User: My target is a DUF4279 domain-containing protein: MTKTTVQAEFSISGDEKLDIVKITEMLNINPSKAAIKGERNLNVKREFYHPTSYWIVRTDKEKSYDVEIQTKKILEKFSDKKNELIKIKELYNASISLCLFIEIVDNEKPAIGWSAETNLFLGSIGAESFLDLYIY

The starting design is a 93-residue minibinder: NYVEIEVNVILYPDGDINLSAKVYYHVGGEKIPMADIRFNLSLDDFDDPVDFHYQKKSEDEKYEAPIRIRFEKSEDGKGVVVRVSAHVQKLPQ

Here is the predicted structure of the unmutated complex.
């Protein structure tokens, strides 16, 4: 990887139980990864347990000069799911967030910003947005 | 306001990894502890990048911190790259 990359994650998480199957059914979207607190972490060969519950859809890690490319992919999946997302938050006392993971290489900075459409969507479901910036 | 992350990682010759991650939230001149995460992992415990997710709360439960700790083997398989991401959000009353 010789270029700046961007990856977006749309996350539903909680310190308590999440019904992963029900969330998937309600949204009609398969998660990229999911876990239930206290269950075995099968990505680790040693016996290790998930400390929290999560349901996450993430984009591929892509070469990008505009973060809105990645946020658009998230909006395509979730923009018509507002009512379902609000219900999930209430059912599970869950938090919803959008996180952008940006790896800057050789000072090649992408355009970083949120469109009005993105801000409106996140605000309508009470979701926070975050930026994780790594500069090499 | 800002988030402070203190990370200490030691990779031993036998492939054991010790990690310590402390997360603090600075608000209004106060330094609020959000997390103190410590655990062991071995290079032999994973092949693909592995994520550990935490949802920590401040003692007064005004704030929560979603935290991700990601372990990834170096290209030659003999080292480790550790990435810690942490955010703090205010909880509703």
């Amino acid at each position: 990887m010789t270029k700046t990359t961007v990856q977006a994650e749309f996350s539903i998480s909680g310190d308590e139980k999440l019904d992963i199957v029900k969330i998937t059914e309600m949204l009609n979207i398969n998660p990229s990864k999911a876990a239930i607190k206290g269950e075995r972490n099968l990505n680790v060969k040693r016996e290790f347990y998930h400390p929290t519950s999560y349901w996450i859809v993430r984009t591929d890690k892509e070469k990008s000069y505009d973060v809105e490319i990645q946020t658009k992919k998230i909006l395509e999946k979730f923009s018509d799911k507002k009512n379902e997302l609000i219900k999930i938050k209430e059912l599970y006392n869950a938090s919803i967030s959008l996180c952008l993971f940006i790896e800057i290489v050789d000072n090649e900075k992408p355009a970083i910003g949120w469109s009005a459409e993105t801000n409106l969507f996140l605000g309508s479901i009470g979701a926070e947005s975050f930026l994780d910036l790594y500069i090499y | 306001n800002y988030v402070e992350i203190e990370v200490n990682v030691i990779l031993y010759p036998d492939g054991d990894i010790n990690l310590s991650a402390k997360v603090y939230y600075h608000v209004g001149g106060e330094k609020i502890p959000m997390a103190d995460i410590r655990f062991n992992l071995s290079l032999d415990d994973f092949d693909d990048p592995v994520d550990f997710h935490y949802q920590k709360k401040s003692e007064d439960e005004k704030y929560e911190a979603p935290i991700r700790i990601r372990f990834e083997k170096s290209e030659d398989g003999k080292g480790v790259v550790v990435r810690v991401s942490a955010h703090v959000q205010k909880l509703p009353q």

What does the site look like?

Expert: Binder strands 4 to 6 meet target strands that mix charged residues, such as Glu9 and Arg58, with aromatic ones. Binder strand 3 and the loop after it meet a target loop bearing Lys45, Arg46 and Phe48. Every structure and binding effect discussed here is computed, not measured.

User: In round one, binder loop residue Asp44 only grazes target Lys45. Does D44N weaken binding?

Expert: No, predicted binding looks unaffected. Asn44 is just as peripheral, so the charge probably matters little. The parent, meaning the best design so far, stays until a mutation beats it.

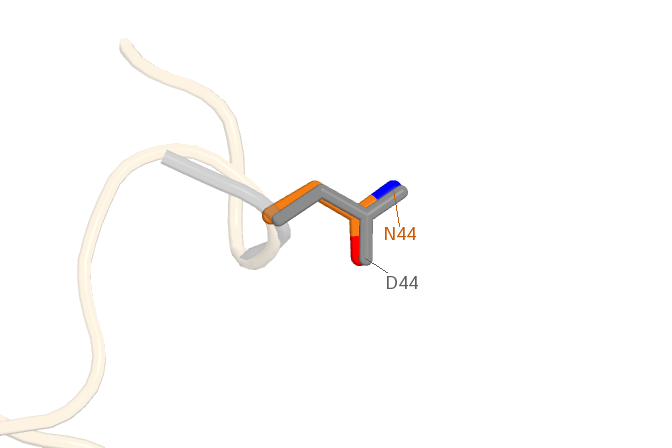
D44N, with the old side chain gray and the new one orange; target residues, blue in close-ups, are too distant to appear. Only one of the repeated predictions is pictured each time, with dashes for its possible hydrogen bonds; only those that persist from model to model count as bonds in the text.

User: Explain what D44L does at that same position near target Lys45.

Expert: It leaves predicted binding unchanged. Leucine also hardly reaches that lysine, and likely finds little surface to bury itself against.

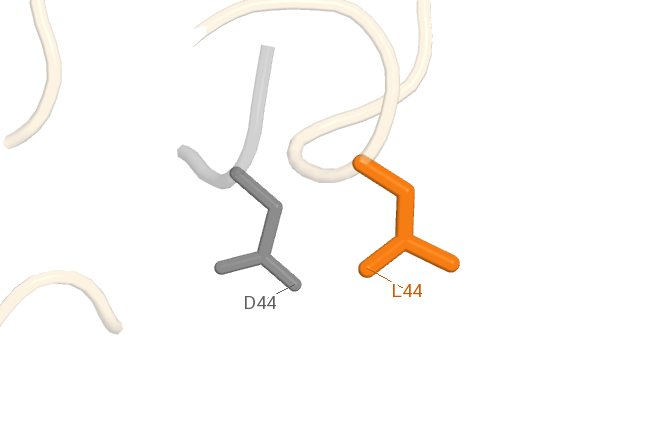
D44L, with no target residue near enough to draw.

User: Binder Arg83, on strand 6, forms a salt bridge with target Glu103, hydrogen-bonds to target Tyr136, rests against target Tyr134 and sits near target Lys61. Would R83V make binding worse or better?

Expert: Neither, by prediction. Of those contacts, valine keeps only Tyr134, to which binder Ser85 gains a hydrogen bond. Relief from the lysine's positive charge may offset the lost polar contacts.

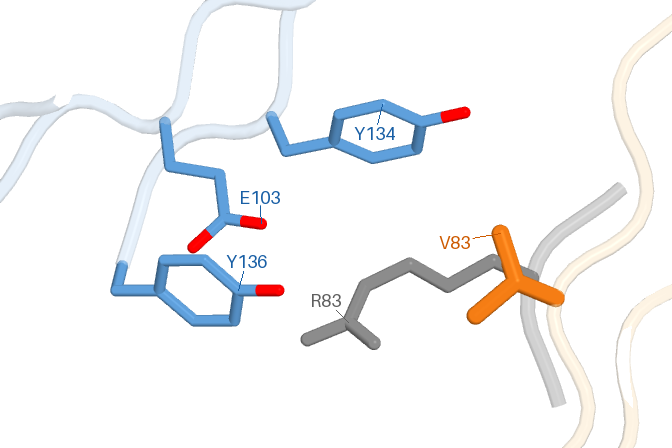
R83V beside target Glu103, Tyr134 and Tyr136.

User: Binder Phe39, on strand 3, lies against target Phe48. Rank F39L against the parent.

Expert: They look equivalent in the model. Leucine meets the same ring, suggesting that this hydrophobic contact needs no aromatic partner.

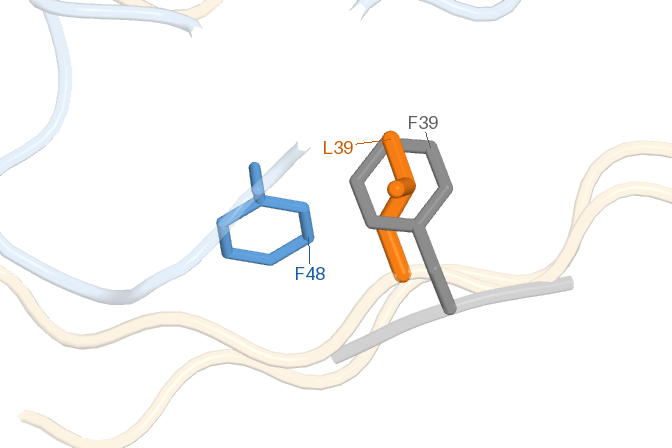
F39L beside target Phe48.

User: Could R83M, replacing the binder arginine that pairs with target Glu103, give a tighter hold?

Expert: No, the predicted hold stays similar. Methionine loses the polar contacts but still leans on target Tyr134, perhaps making the same trade as valine.

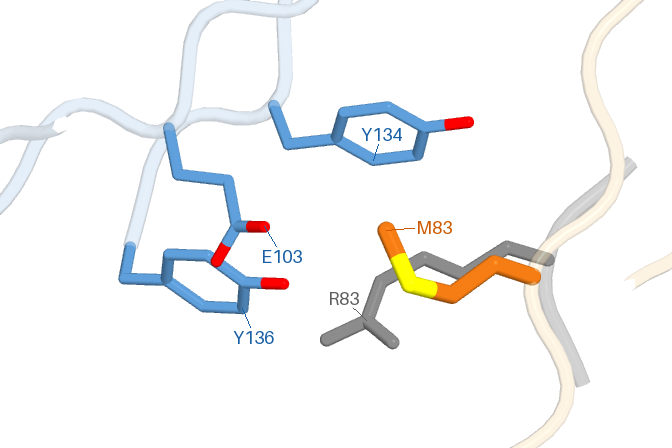
R83M with target Glu103, Tyr134 and Tyr136.

User: Does R83L, removing that same salt bridge, weaken binding?

Expert: No, computed binding looks unaffected. Leucine too retains target Tyr134. Three nonpolar replacements match arginine, so its charge seems to bring little net benefit. The parent keeps Arg83.

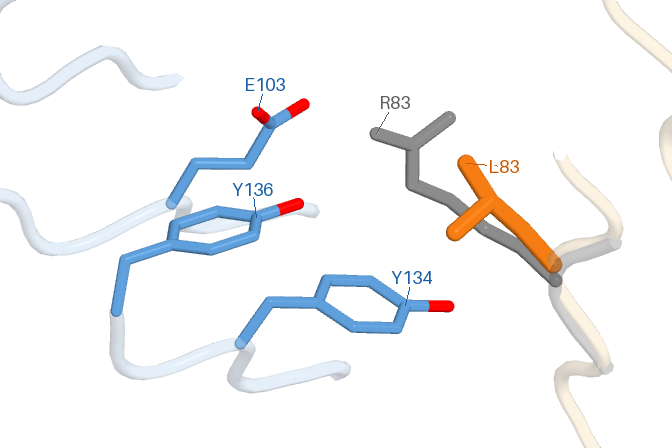
R83L near target Glu103, Tyr134 and Tyr136.

User: Binder Gln89, on strand 6, touches target Glu128 and Phe130. Explain what Q89H does.

Expert: It leaves modelled binding unchanged. Histidine keeps only the glutamate contact and, being mostly neutral, probably attracts it no more than glutamine does.

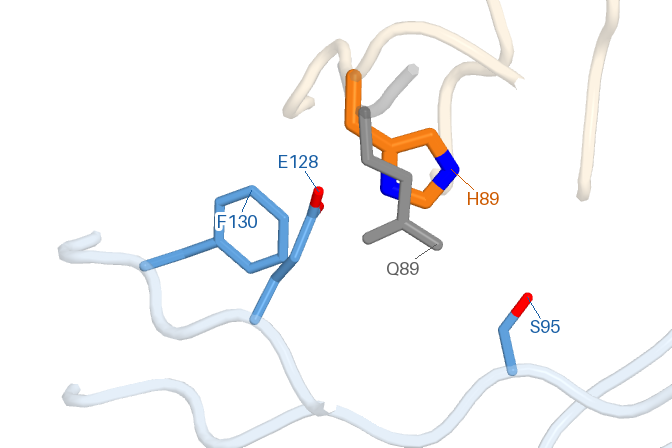
Q89H with target Ser95, Glu128 and Phe130.

User: Binder Asp16, on strand 2, has no consistent target contact. Hypothetically, would D16E make binding worse or better?

Expert: Better, the prediction says. Glu16 forms a salt bridge with target Arg46, probably because the extra methylene brings its charge within reach. Meanwhile, target Lys45 trades its salt bridge with binder Asp47 for a backbone hydrogen bond with binder Asp44. This variant becomes the parent.

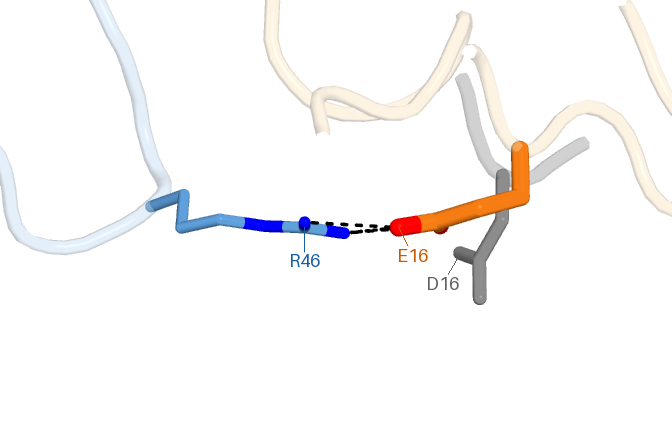
D16E beside target Arg46.

User: The next round pairs two mutations on strand 4. Binder Asp51 forms a salt bridge with target Lys33, near the like charge of target Glu9. Binder Gln55 only brushes target Ser13, Asp15, Thr52 and Ser95. Which binds more strongly, D51E with Q55L or the parent?

Expert: The variant is predicted to be stronger. Binder Glu51 pairs with target Arg58, and binder Leu55 settles against target Gly14. The longer acid may place its charge better, and leucine may cover the backbone that glycine leaves exposed. Neither can be credited alone, and both carry forward.

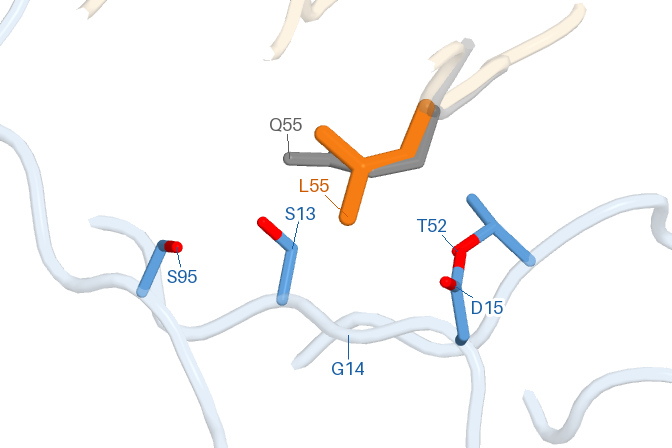
Q55L among target Ser13, Gly14, Asp15, Thr52 and Ser95.

User: Binder Arg68, on strand 5, makes a salt bridge with target Glu9, close to target Arg58. Could R68P tighten the hold?

Expert: No, the predicted hold is far looser. The model finds no reliable bound arrangement, so new contacts cannot be read. Proline removes the charge and the backbone NH that strands use for pairing, and either loss could be responsible.

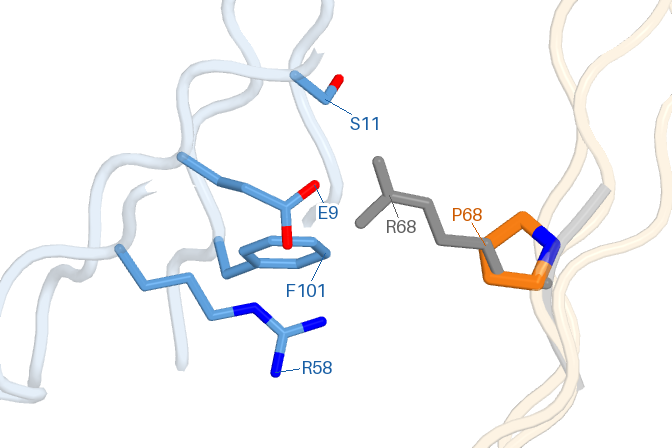
R68P laid onto the parent's pose, with target Glu9, Ser11, Arg58 and Phe101.

User: Binder His53, on strand 4, rests on target Tyr54. Does H53R weaken binding?

Expert: No, expected binding is about the same. Arginine keeps that contact and pairs with target Glu9, while binder Arg68 switches to target Asp132. Repulsion between the new arginine and target Arg58 may cancel any gain.

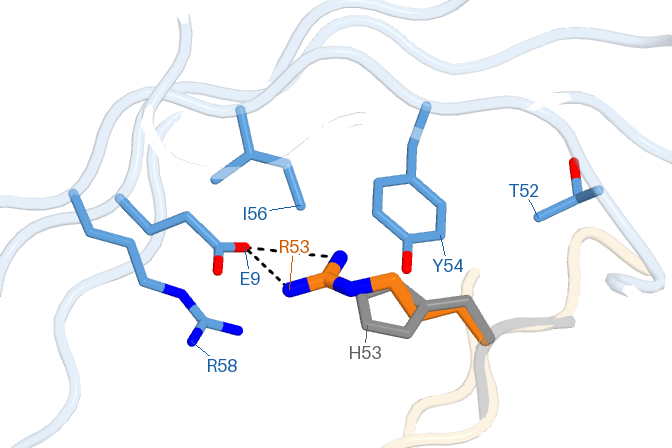
H53R among target Glu9, Thr52, Tyr54, Ile56 and Arg58.

User: Binder loop residue Asp45 shares a backbone hydrogen bond with target Lys45 and lies against target Arg46, forming a salt bridge. Explain what D45E does.

Expert: It greatly impairs predicted binding. Glutamate keeps all those interactions and adds packing against the lysine, so the contacts do not explain the drop. Possibly the shorter aspartate supports the binder loop's shape.

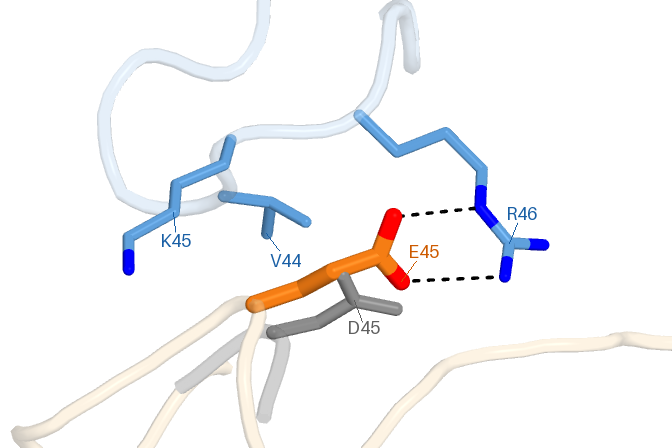
D45E beside target Val44, Lys45 and Arg46.

User: Binder Glu51 pairs with target Arg58. Would E51K make binding worse or better?

Expert: Far worse, by prediction, and the binder can no longer be placed with confidence. Reversing the charge near target Lys33 and Arg58 likely turns attraction into repulsion.

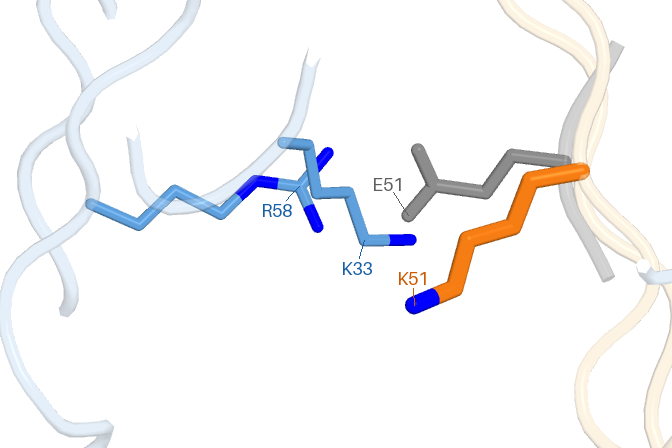
E51K laid onto the parent's pose, with target Lys33 and Arg58.

User: Back at binder His53, against target Tyr54, how does H53F rank against the parent?

Expert: Their computed binding looks equivalent. Phenylalanine spreads across target Lys33, Tyr54 and Ile56 without evident benefit. Histidine, arginine and phenylalanine all reach that tyrosine, which may be enough here. The parent keeps His53.

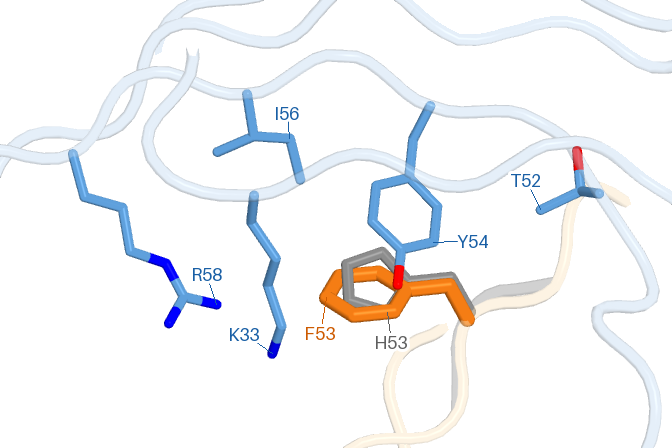
H53F among target Lys33, Thr52, Tyr54, Ile56 and Arg58.

User: Could E51Q, changing the binder's partner for target Arg58 to an amide, give a tighter hold?

Expert: No, a looser hold is predicted. Glutamine loses the salt bridge and only skims target Lys33. Since it is about glutamate's size, and lysine fares worse still, negative charge appears to be what counts.

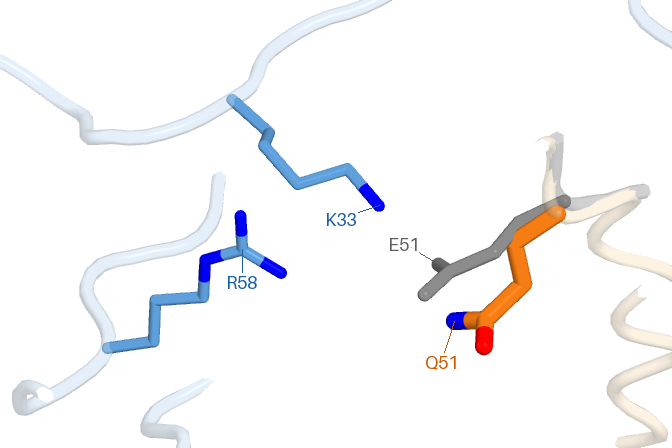
E51Q near target Lys33 and Arg58.

User: In the current parent, binder Gln89 touches target Glu128. Does Q89R weaken binding?

Expert: No, it is predicted to strengthen it. Arginine keeps that contact, adds a salt bridge to the same glutamate and hydrogen-bonds to target Ser95, which loses its bond to binder Glu64. Length combined with a full positive charge probably supplies what glutamine and histidine lack. Q89R is kept.

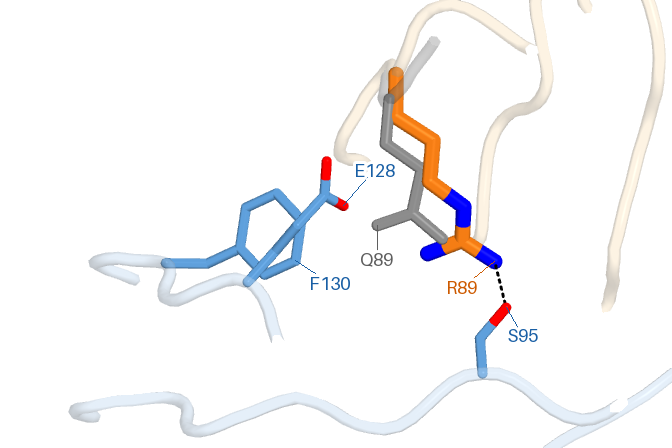
Q89R with target Ser95, Glu128 and Phe130.

User: Which design ranks best overall?

Expert: The one carrying D16E, D51E, Q55L and Q89R, which has a confidently modelled interface and is predicted to bind far better than the start: NYVEIEVNVILYPDGEINLSAKVYYHVGGEKIPMADIRFNLSLDDFDDPVEFHYLKKSEDEKYEAPIRIRFEKSEDGKGVVVRVSAHVRKLPQ

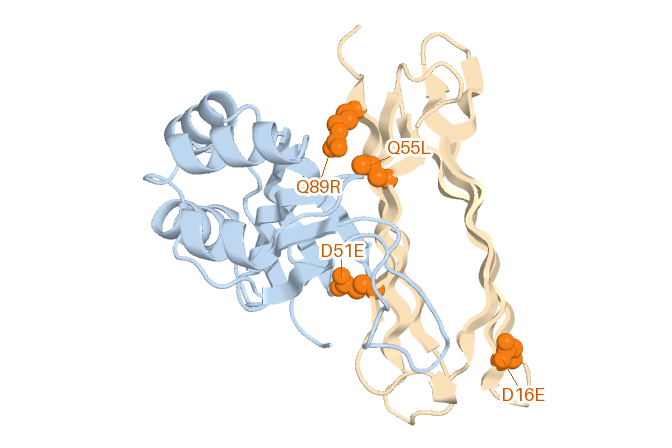
The final complex, with the target pale blue, the binder pale orange and side chains that differ from the start as orange spheres.

User: What does this target want from a binder?

Expert: The predictions favor complementary charges with suitable reach: binder Glu16 and Asp45 for target Arg46, binder Glu51 for target Arg58, and binder Arg89 for target Glu128. Binder Arg68, facing target Glu9, is worth keeping, though proline alone cannot separate its charge from its backbone role.

Around these, the models support hydrophobic packing by phenylalanine or leucine at binder position 39, and by leucine at 55, whose gain is seen only together with D51E. Binder positions 44, 53 and 83 tolerate the replacements tried. The predictions disfavor a neutral or positive residue at 51, proline in the strand at 68, and lengthening the acid at 45, even though that same substitution helps at 16.